Q: A tyrosine on a helix, beside a strand rich in glutamates, marks this site on a bacterial anti-sigma factor antagonist. How does the starting nanobody sit there? Both chains are numbered sequentially, with no antibody scheme.

Target: MREFEINLEPLSPEVTLIHVAGWLDAHTFEYMEQTVNNLFAEGKSRLAIDLSQVEYISSAGAGVFIGSLATAHEKGGNIVLMNPTEPVKEVFDMLGLSQVFTFAQTKPAALTALKAAK

Starting nanobody: QVQLVESGGGSVQAGGSLRLSCAASGQFYGVLSMGWFRQAPGKEREGVAALSRLFDDTYYADSVKGRFTVSLDNAKNTVYLQMNSLKPEDTALYYCAAQNSFTAKRFEEKSVDYWGQGTQVTVSA

Here is the predicted structure of the unmutated complex.
Amino acid sequence: MREFEINLEPLSPEVTLIHVAGWLDAHTFEYMEQTVNNLFAEGKSRLAIDLSQVEYISSAGAGVFIGSLATAHEKGGNIVLMNPTEPVKEVFDMLGLSQVFTFAQTKPAALTALKAAK
Amino acid sequence: QVQLVESGGGSVQAGGSLRLSCAASGQFYGVLSMGWFRQAPGKEREGVAALSRLFDDTYYADSVKGRFTVSLDNAKNTVYLQMNSLKPEDTALYYCAAQNSFTAKRFEEKSVDYWGQGTQVTVSA
């Protein structure tokens, strides 16, 4: 079982990539929520979220993304999801979230979707 | 892009105290963890103490628990290490470190993104 981890990677002055690893569940979702909210407070509203190392996601974990997307939109930005594992994608599919989010496989594709490549 | 500047090192007799400071500048918003490593002569560099910038999470090496306290002044972007009841074995070069990553209850050298230049602490018997 991979330890829960968050890593922040600035891709451009306007776009931040958030790498998440491990389980995004009732014990860890608040770390993710606080991280995203701090980025919003710092004026970063164009976010890419790398889910390739997330092994499990609960309803609480998935809920963070819904709220965060709404906030990003309010601030004139967006959230793009990258490379969810099969179990995570199934949760997003089951909750109807796969049609709400844009998905990207590479950093350039994520930047293009966020329209921050200036 | 993040610069770390240590101060507060020096010489002290066993039982004494020192307070190290590390001022951070640059693009600090992406830093999730800060703390201190140390390297004694002939030894590997080891994590001493760390805290999360956003969360209520701290780390202390077993050898320093109860004697050292790490703290952060968010207004000054400065992390401190209060070292009490110092022992000769605390003699080392102390490095401020910052990471773009967070892992609960861990502060690992491989994850450090920014290092200070180090400040010497010498504890005489």

A: Every structure and outcome here comes from computation, and none reflects a measured affinity. The nanobody's CDR3 pairs backbone to backbone with the target strand at I6 and L8. CDR2 lies against the helix carrying that tyrosine, Y31, and CDR1 touches both strand and helix. Each variant is compared with the reference, the best design so far.

Q: Binder S101, in CDR3, rests against target N7. What does S101N do?

A: Predicted affinity decreases. N101 keeps the contact and adds a hydrogen bond to target E5, so the contacts don't explain the loss. S101 stays.

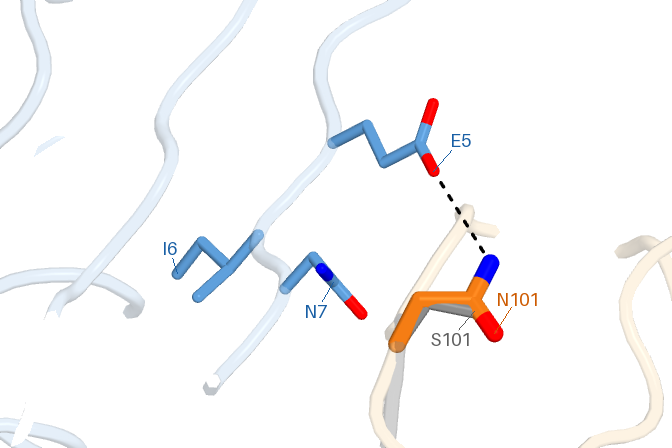
S101N is shown with the old side chain in gray, the new one in orange, and target E5, I6 and N7 in blue. Only one of the repeated predictions is pictured each time, with dashes for its possible hydrogen bonds; only those that persist from model to model count as bonds in the text.

Q: Binder L32 touches target I6 and L8, R53 hydrogen-bonds to target N38, F55 lies against target Y31 and Q34, and F102 meets target I6 and Y31. What about L32W+R53Q+F55L+F102Y?

A: This variant is far less likely to bind, by the model, and is set aside. It has no reliable placement on the target, and the loss cannot be assigned to any one change from this result.

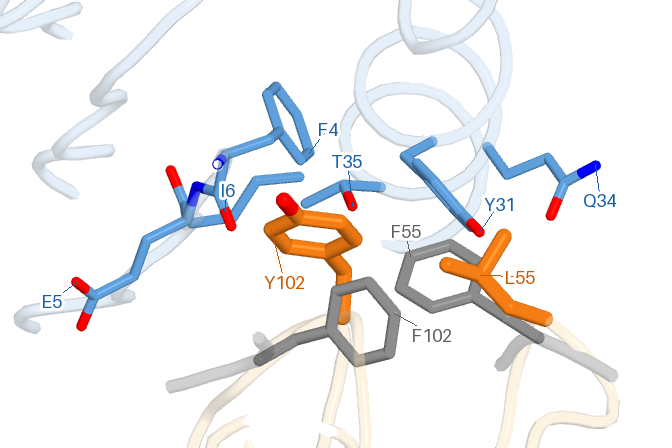
F102Y and F55L are overlaid on the earlier design's pose, near target I6, Y31 and Q34.

Q: And F55L alone, replacing the CDR2 ring that lies against target Y31 and Q34?

A: It is expected to reduce affinity greatly, with no dependable pose. Leucine is still hydrophobic, so this stretch of helix probably favors the broad, flat face of an aromatic ring. F55L could account for the previous loss, though that doesn't clear the other changes.

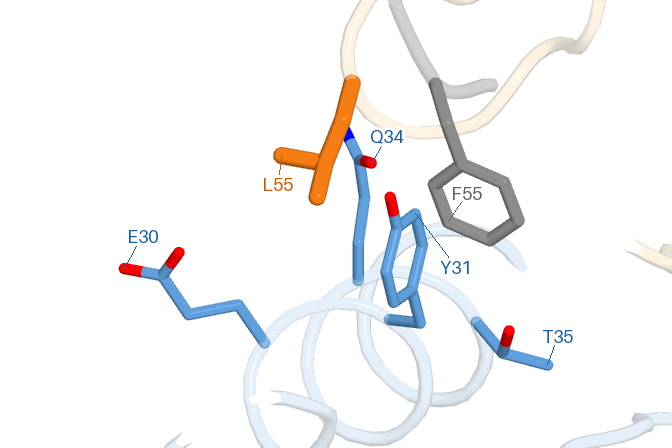
F55L is shown beside target E30, Y31, Q34 and T35.

Q: Binder Y29 contacts target L39, E42 and K44, and N100 pairs its backbone with target L8. How does Y29R+L32Y+N100D+F102R fare, which also alters the residues touching target I6 and Y31?

A: It is a much poorer predicted binder, so the starting design remains the reference. No trustworthy complex emerges. Trading aromatic rings for charges may spoil the packing, but these effects can't be separated.

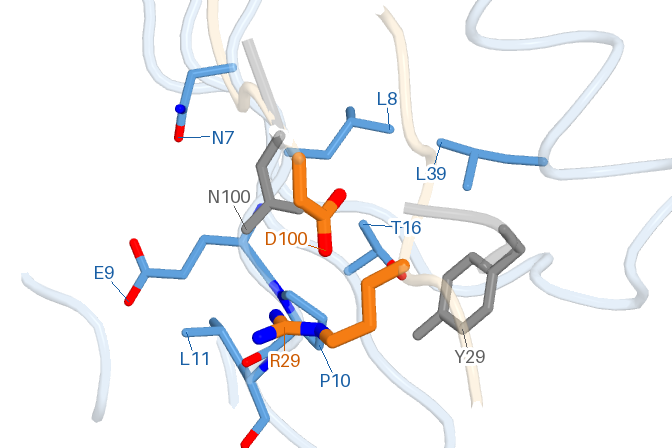
Y29R and N100D are overlaid on the earlier design's pose, near target L8, E9, T16 and L39.

Q: What happens with N100R, at the CDR3 position paired with the backbone of target L8?

A: Predicted affinity increases, and N100R is carried forward. R100 keeps the pairing, makes a further hydrogen bond to the backbone of L8, and packs against that residue. Arginine plausibly suits the spot because its long stem can lie along the strand while its tip donates hydrogen bonds.

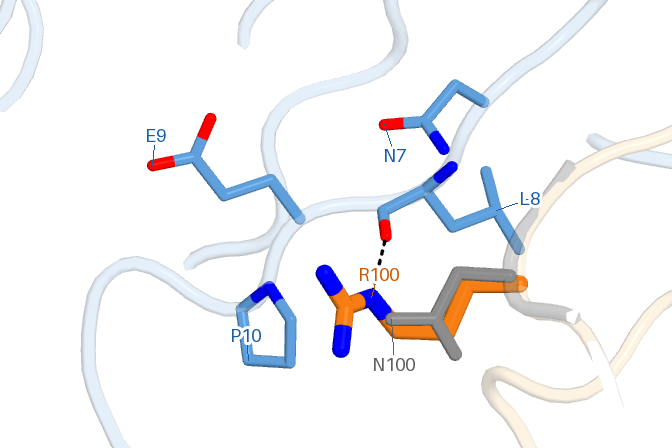
N100R is shown along target N7, L8, E9 and P10.

Q: With binder R100 now both bonding to and leaning on target L8, what does R100Y do?

A: Predicted affinity decreases sharply, and R100 stays. The nanobody can't be placed with confidence. Perhaps a rigid ring cannot follow the strand as a flexible chain does.

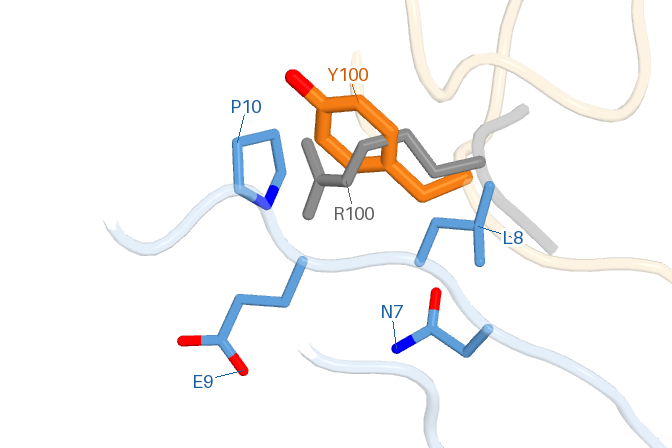
R100Y is shown with target N7, L8, E9 and P10.

Q: In CDR2, binder L54 sits against target N38. How about L54R?

A: By the model, that variant is much less likely to bind, so L54 is kept. There is no convincing pose to inspect, but a long, charged side chain may fit badly where leucine offers compact, nonpolar packing.

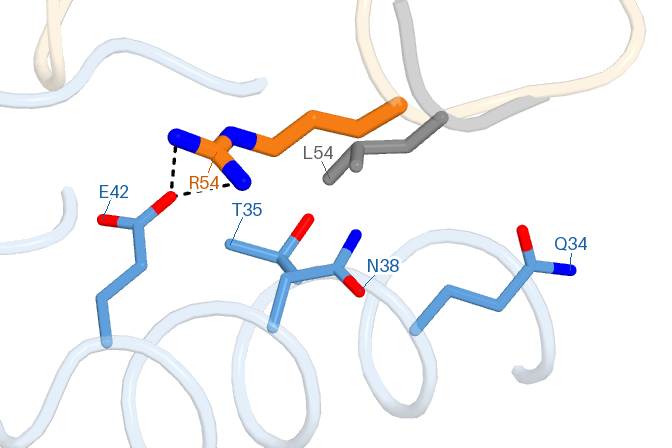
L54R is shown near target Q34, T35, N38 and E42.

Q: Binder A104, in CDR3, only grazes target E3 and Y31. What comes of A104P?

A: It gives a better predicted binder and joins N100R in the reference. P104 packs against target Y31, and neighboring binder T103 gains a hydrogen bond to the backbone of target F4. Proline's ring offers the tyrosine more nonpolar surface, and its restricted backbone may also hold the loop in a suitable shape.

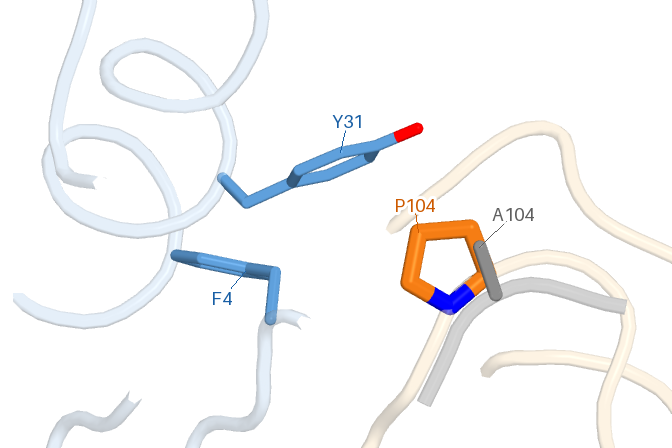
A104P is shown with target F4 and Y31.

Q: Binder L32, in CDR1, nestles against target I6 and L8. What does L32F do?

A: It is expected to reduce affinity, and L32 stays. F32 reaches target N7 and T35 as well as I6 and L8, but other contacts shift. Binder Y29 trades target E42 for T16, and binder F102 gains packing on target I6. Meanwhile, binder S101 loses its packing on target N7, and R100 loses its backbone pairing with target L8. The larger ring seems to gain contact at the cost of pushing CDR3 out of alignment.

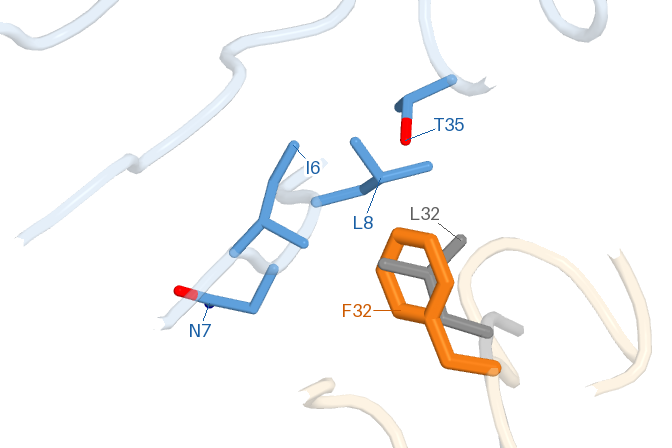
L32F is shown among target I6, N7, L8 and T35.

Q: Returning to binder L54 and its packing against target N38, what about L54S?

A: The result is a far poorer predicted binder, and the reference is unchanged. S54 does hydrogen-bond to N38, but that apparently cannot replace leucine's bulk. Since arginine also fares badly, the position seems to favor a medium-sized nonpolar side chain, even against a polar partner.

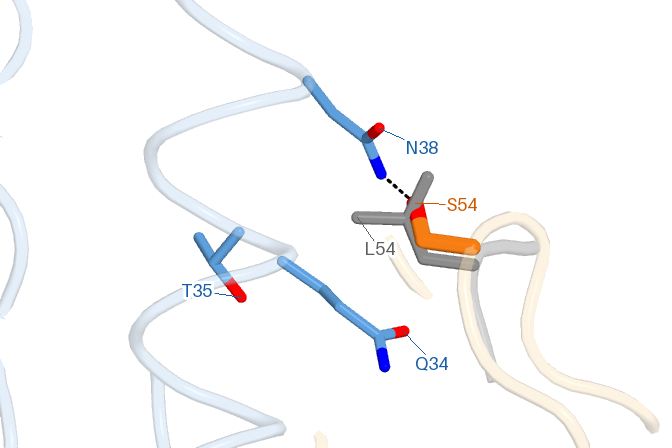
L54S is shown beside target Q34, T35 and N38.

Q: Binder R100 meets target L8 through both backbone and side chain. How does R100L compare?

A: Predicted affinity decreases steeply, so R100 remains. L100 preserves the backbone pairing but loses the extra hydrogen bond and the packing. Together with tyrosine and the original asparagine, this suggests that reach, flexibility and a hydrogen-bonding tip work best in combination.

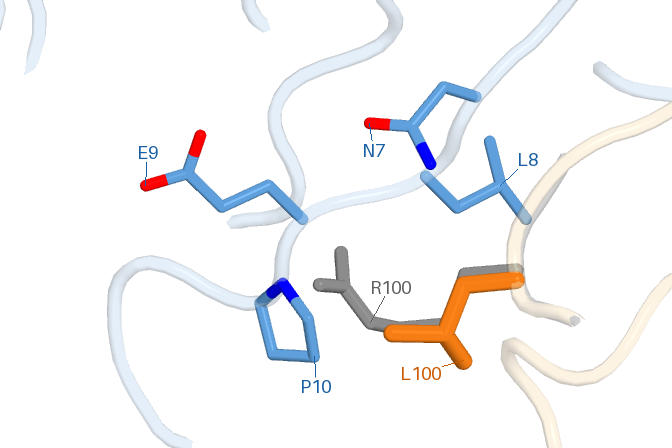
R100L is shown along target N7, L8, E9 and P10.

Q: Binder S111, further along CDR3, has no consistent contact with the target. What does S111K do?

A: This change is expected to enhance affinity, and it enters the reference. K111 forms a salt bridge with target E5. Lysine probably spans a gap that serine cannot, bringing a positive charge to the acidic strand.

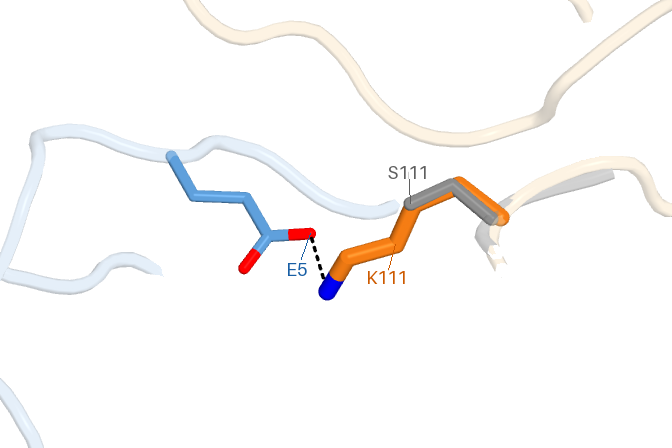
S111K is shown with target E5.

Q: In this reference, binder S101 just brushes target E5, I6 and N7. And S101T?

A: Predicted affinity is about the same, so the reference holds. T101 packs against target E5 and hydrogen-bonds to N7, while binder T103 loses its bond to the backbone of target F4. The gains and the loss may cancel.

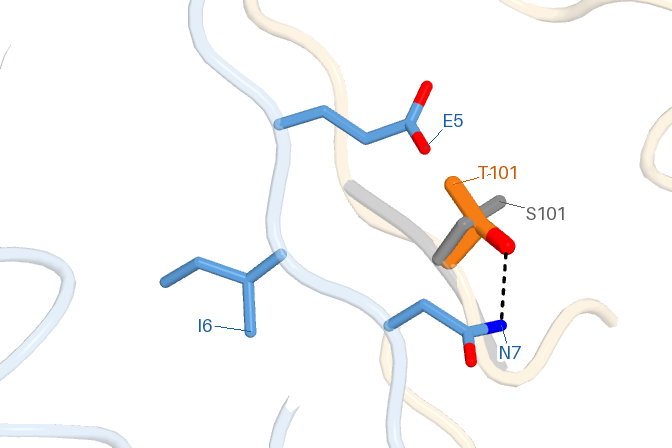
S101T is shown beside target E5, I6 and N7.

Q: Binder R106, in CDR3, lies against target E3 and forms a salt bridge with it. What about R106K?

A: The variant is about as likely to bind, by the model, and is not adopted. K106 keeps both the packing and the salt bridge, which suggests that either positive side chain serves.

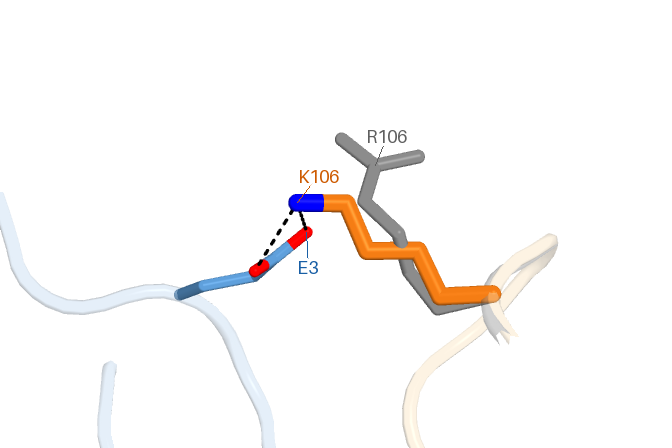
R106K is shown with target E3.

Q: Binder G30, in CDR1, scarcely reaches target L8, while T103 touches target E3 and bonds to the backbone of F4. What if they change along with the two positions just discussed, as G30L+S101T+T103I+R106K?

A: That combination is a better predicted binder and becomes the reference. L30 now rests on target P10, and I103 lies against target E3 and E5, without the bond to F4. T101 again meets target E5 and N7, and K106 keeps the bridge to target E3. S101T and R106K are each neutral alone, so the new nonpolar packing from L30 or I103 is a plausible cause. Neither is isolated, however, and the changes may depend on one another.

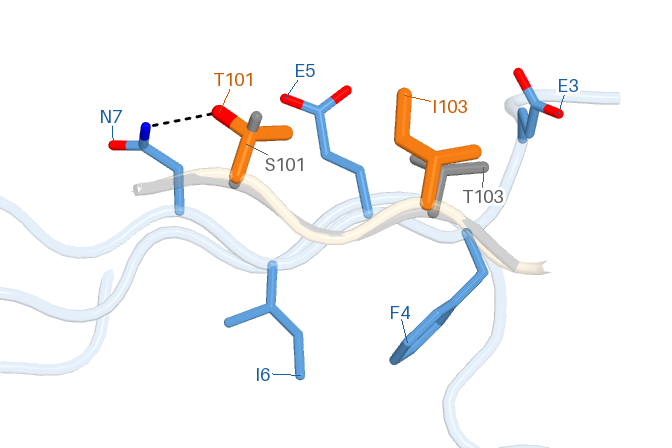
S101T and T103I are shown along target E3, F4, E5, I6 and N7.

Q: Binder Y29 still lies across target L39, E42 and K44. What does Y29R do by itself?

A: It makes the nanobody less likely to bind, by the model, and Y29 stays. R29 loses the packing on target L39 and E42 and sits against K44, which is also positive. Binder R53 gains a salt bridge to target E42, but the lost packing and the charge repulsion probably outweigh it.

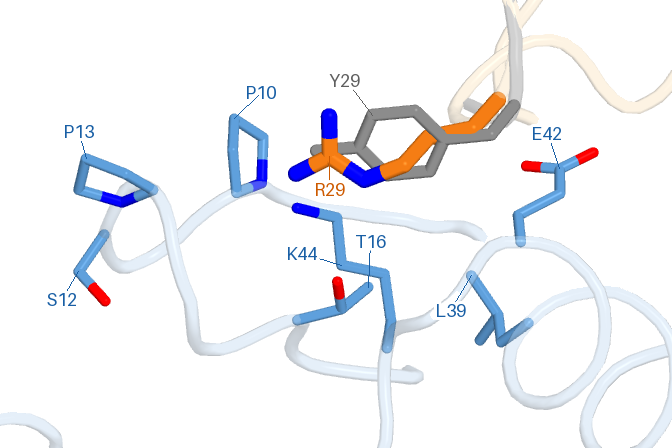
Y29R is shown near target T16, L39, E42 and K44.

Q: Which design comes out best overall?

A: The one carrying G30L+N100R+S101T+T103I+A104P+R106K+S111K. It is a far better predicted binder than the start, and its interface is modelled with confidence.

Final nanobody: QVQLVESGGGSVQAGGSLRLSCAASGQFYLVLSMGWFRQAPGKEREGVAALSRLFDDTYYADSVKGRFTVSLDNAKNTVYLQMNSLKPEDTALYYCAAQRTFIPKKFEEKKVDYWGQGTQVTVSA

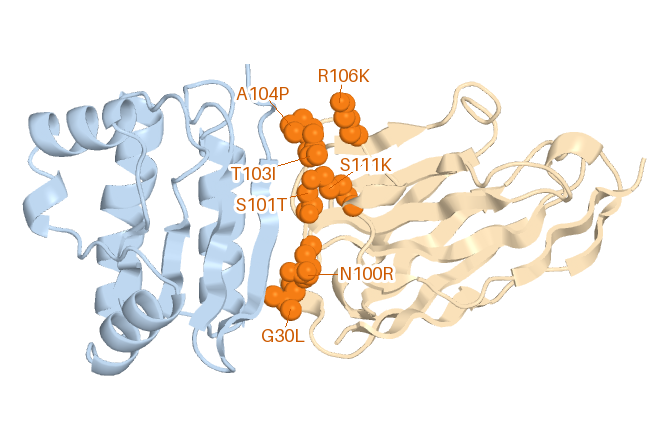
The whole final complex is shown with the target in pale blue, the binder in pale orange, and side chains that differ from the start as orange spheres.

Q: So what does this target want from a binder?

A: The predictions favor a CDR3 whose backbone pairs with target I6 and L8 through binder F102 and R100, with arginine's side chain adding its own hold on L8. They also favor positive side chains at binder 106 and 111, facing target E3 and E5.

Around that pairing, they favor well-fitted packing. Binder F55, F102 and P104 gather around target Y31, while L54 and the hydrogen-bonding R53 meet target N38. In CDR1, L32 covers target I6 and L8, and Y29 covers target L39, E42 and K44. Binder L30, T101 and I103 extend the contact, though their benefit appears only within a group of changes.

The predictions argue against swapping the ring at binder 55 for leucine, enlarging 32, putting serine or arginine at 54, putting tyrosine or leucine at 100, or placing a positive charge at 29 beside target K44. An added hydrogen bond or a wider contact is not enough by itself: the favored designs add contacts while keeping the strand pairing and the existing packing intact.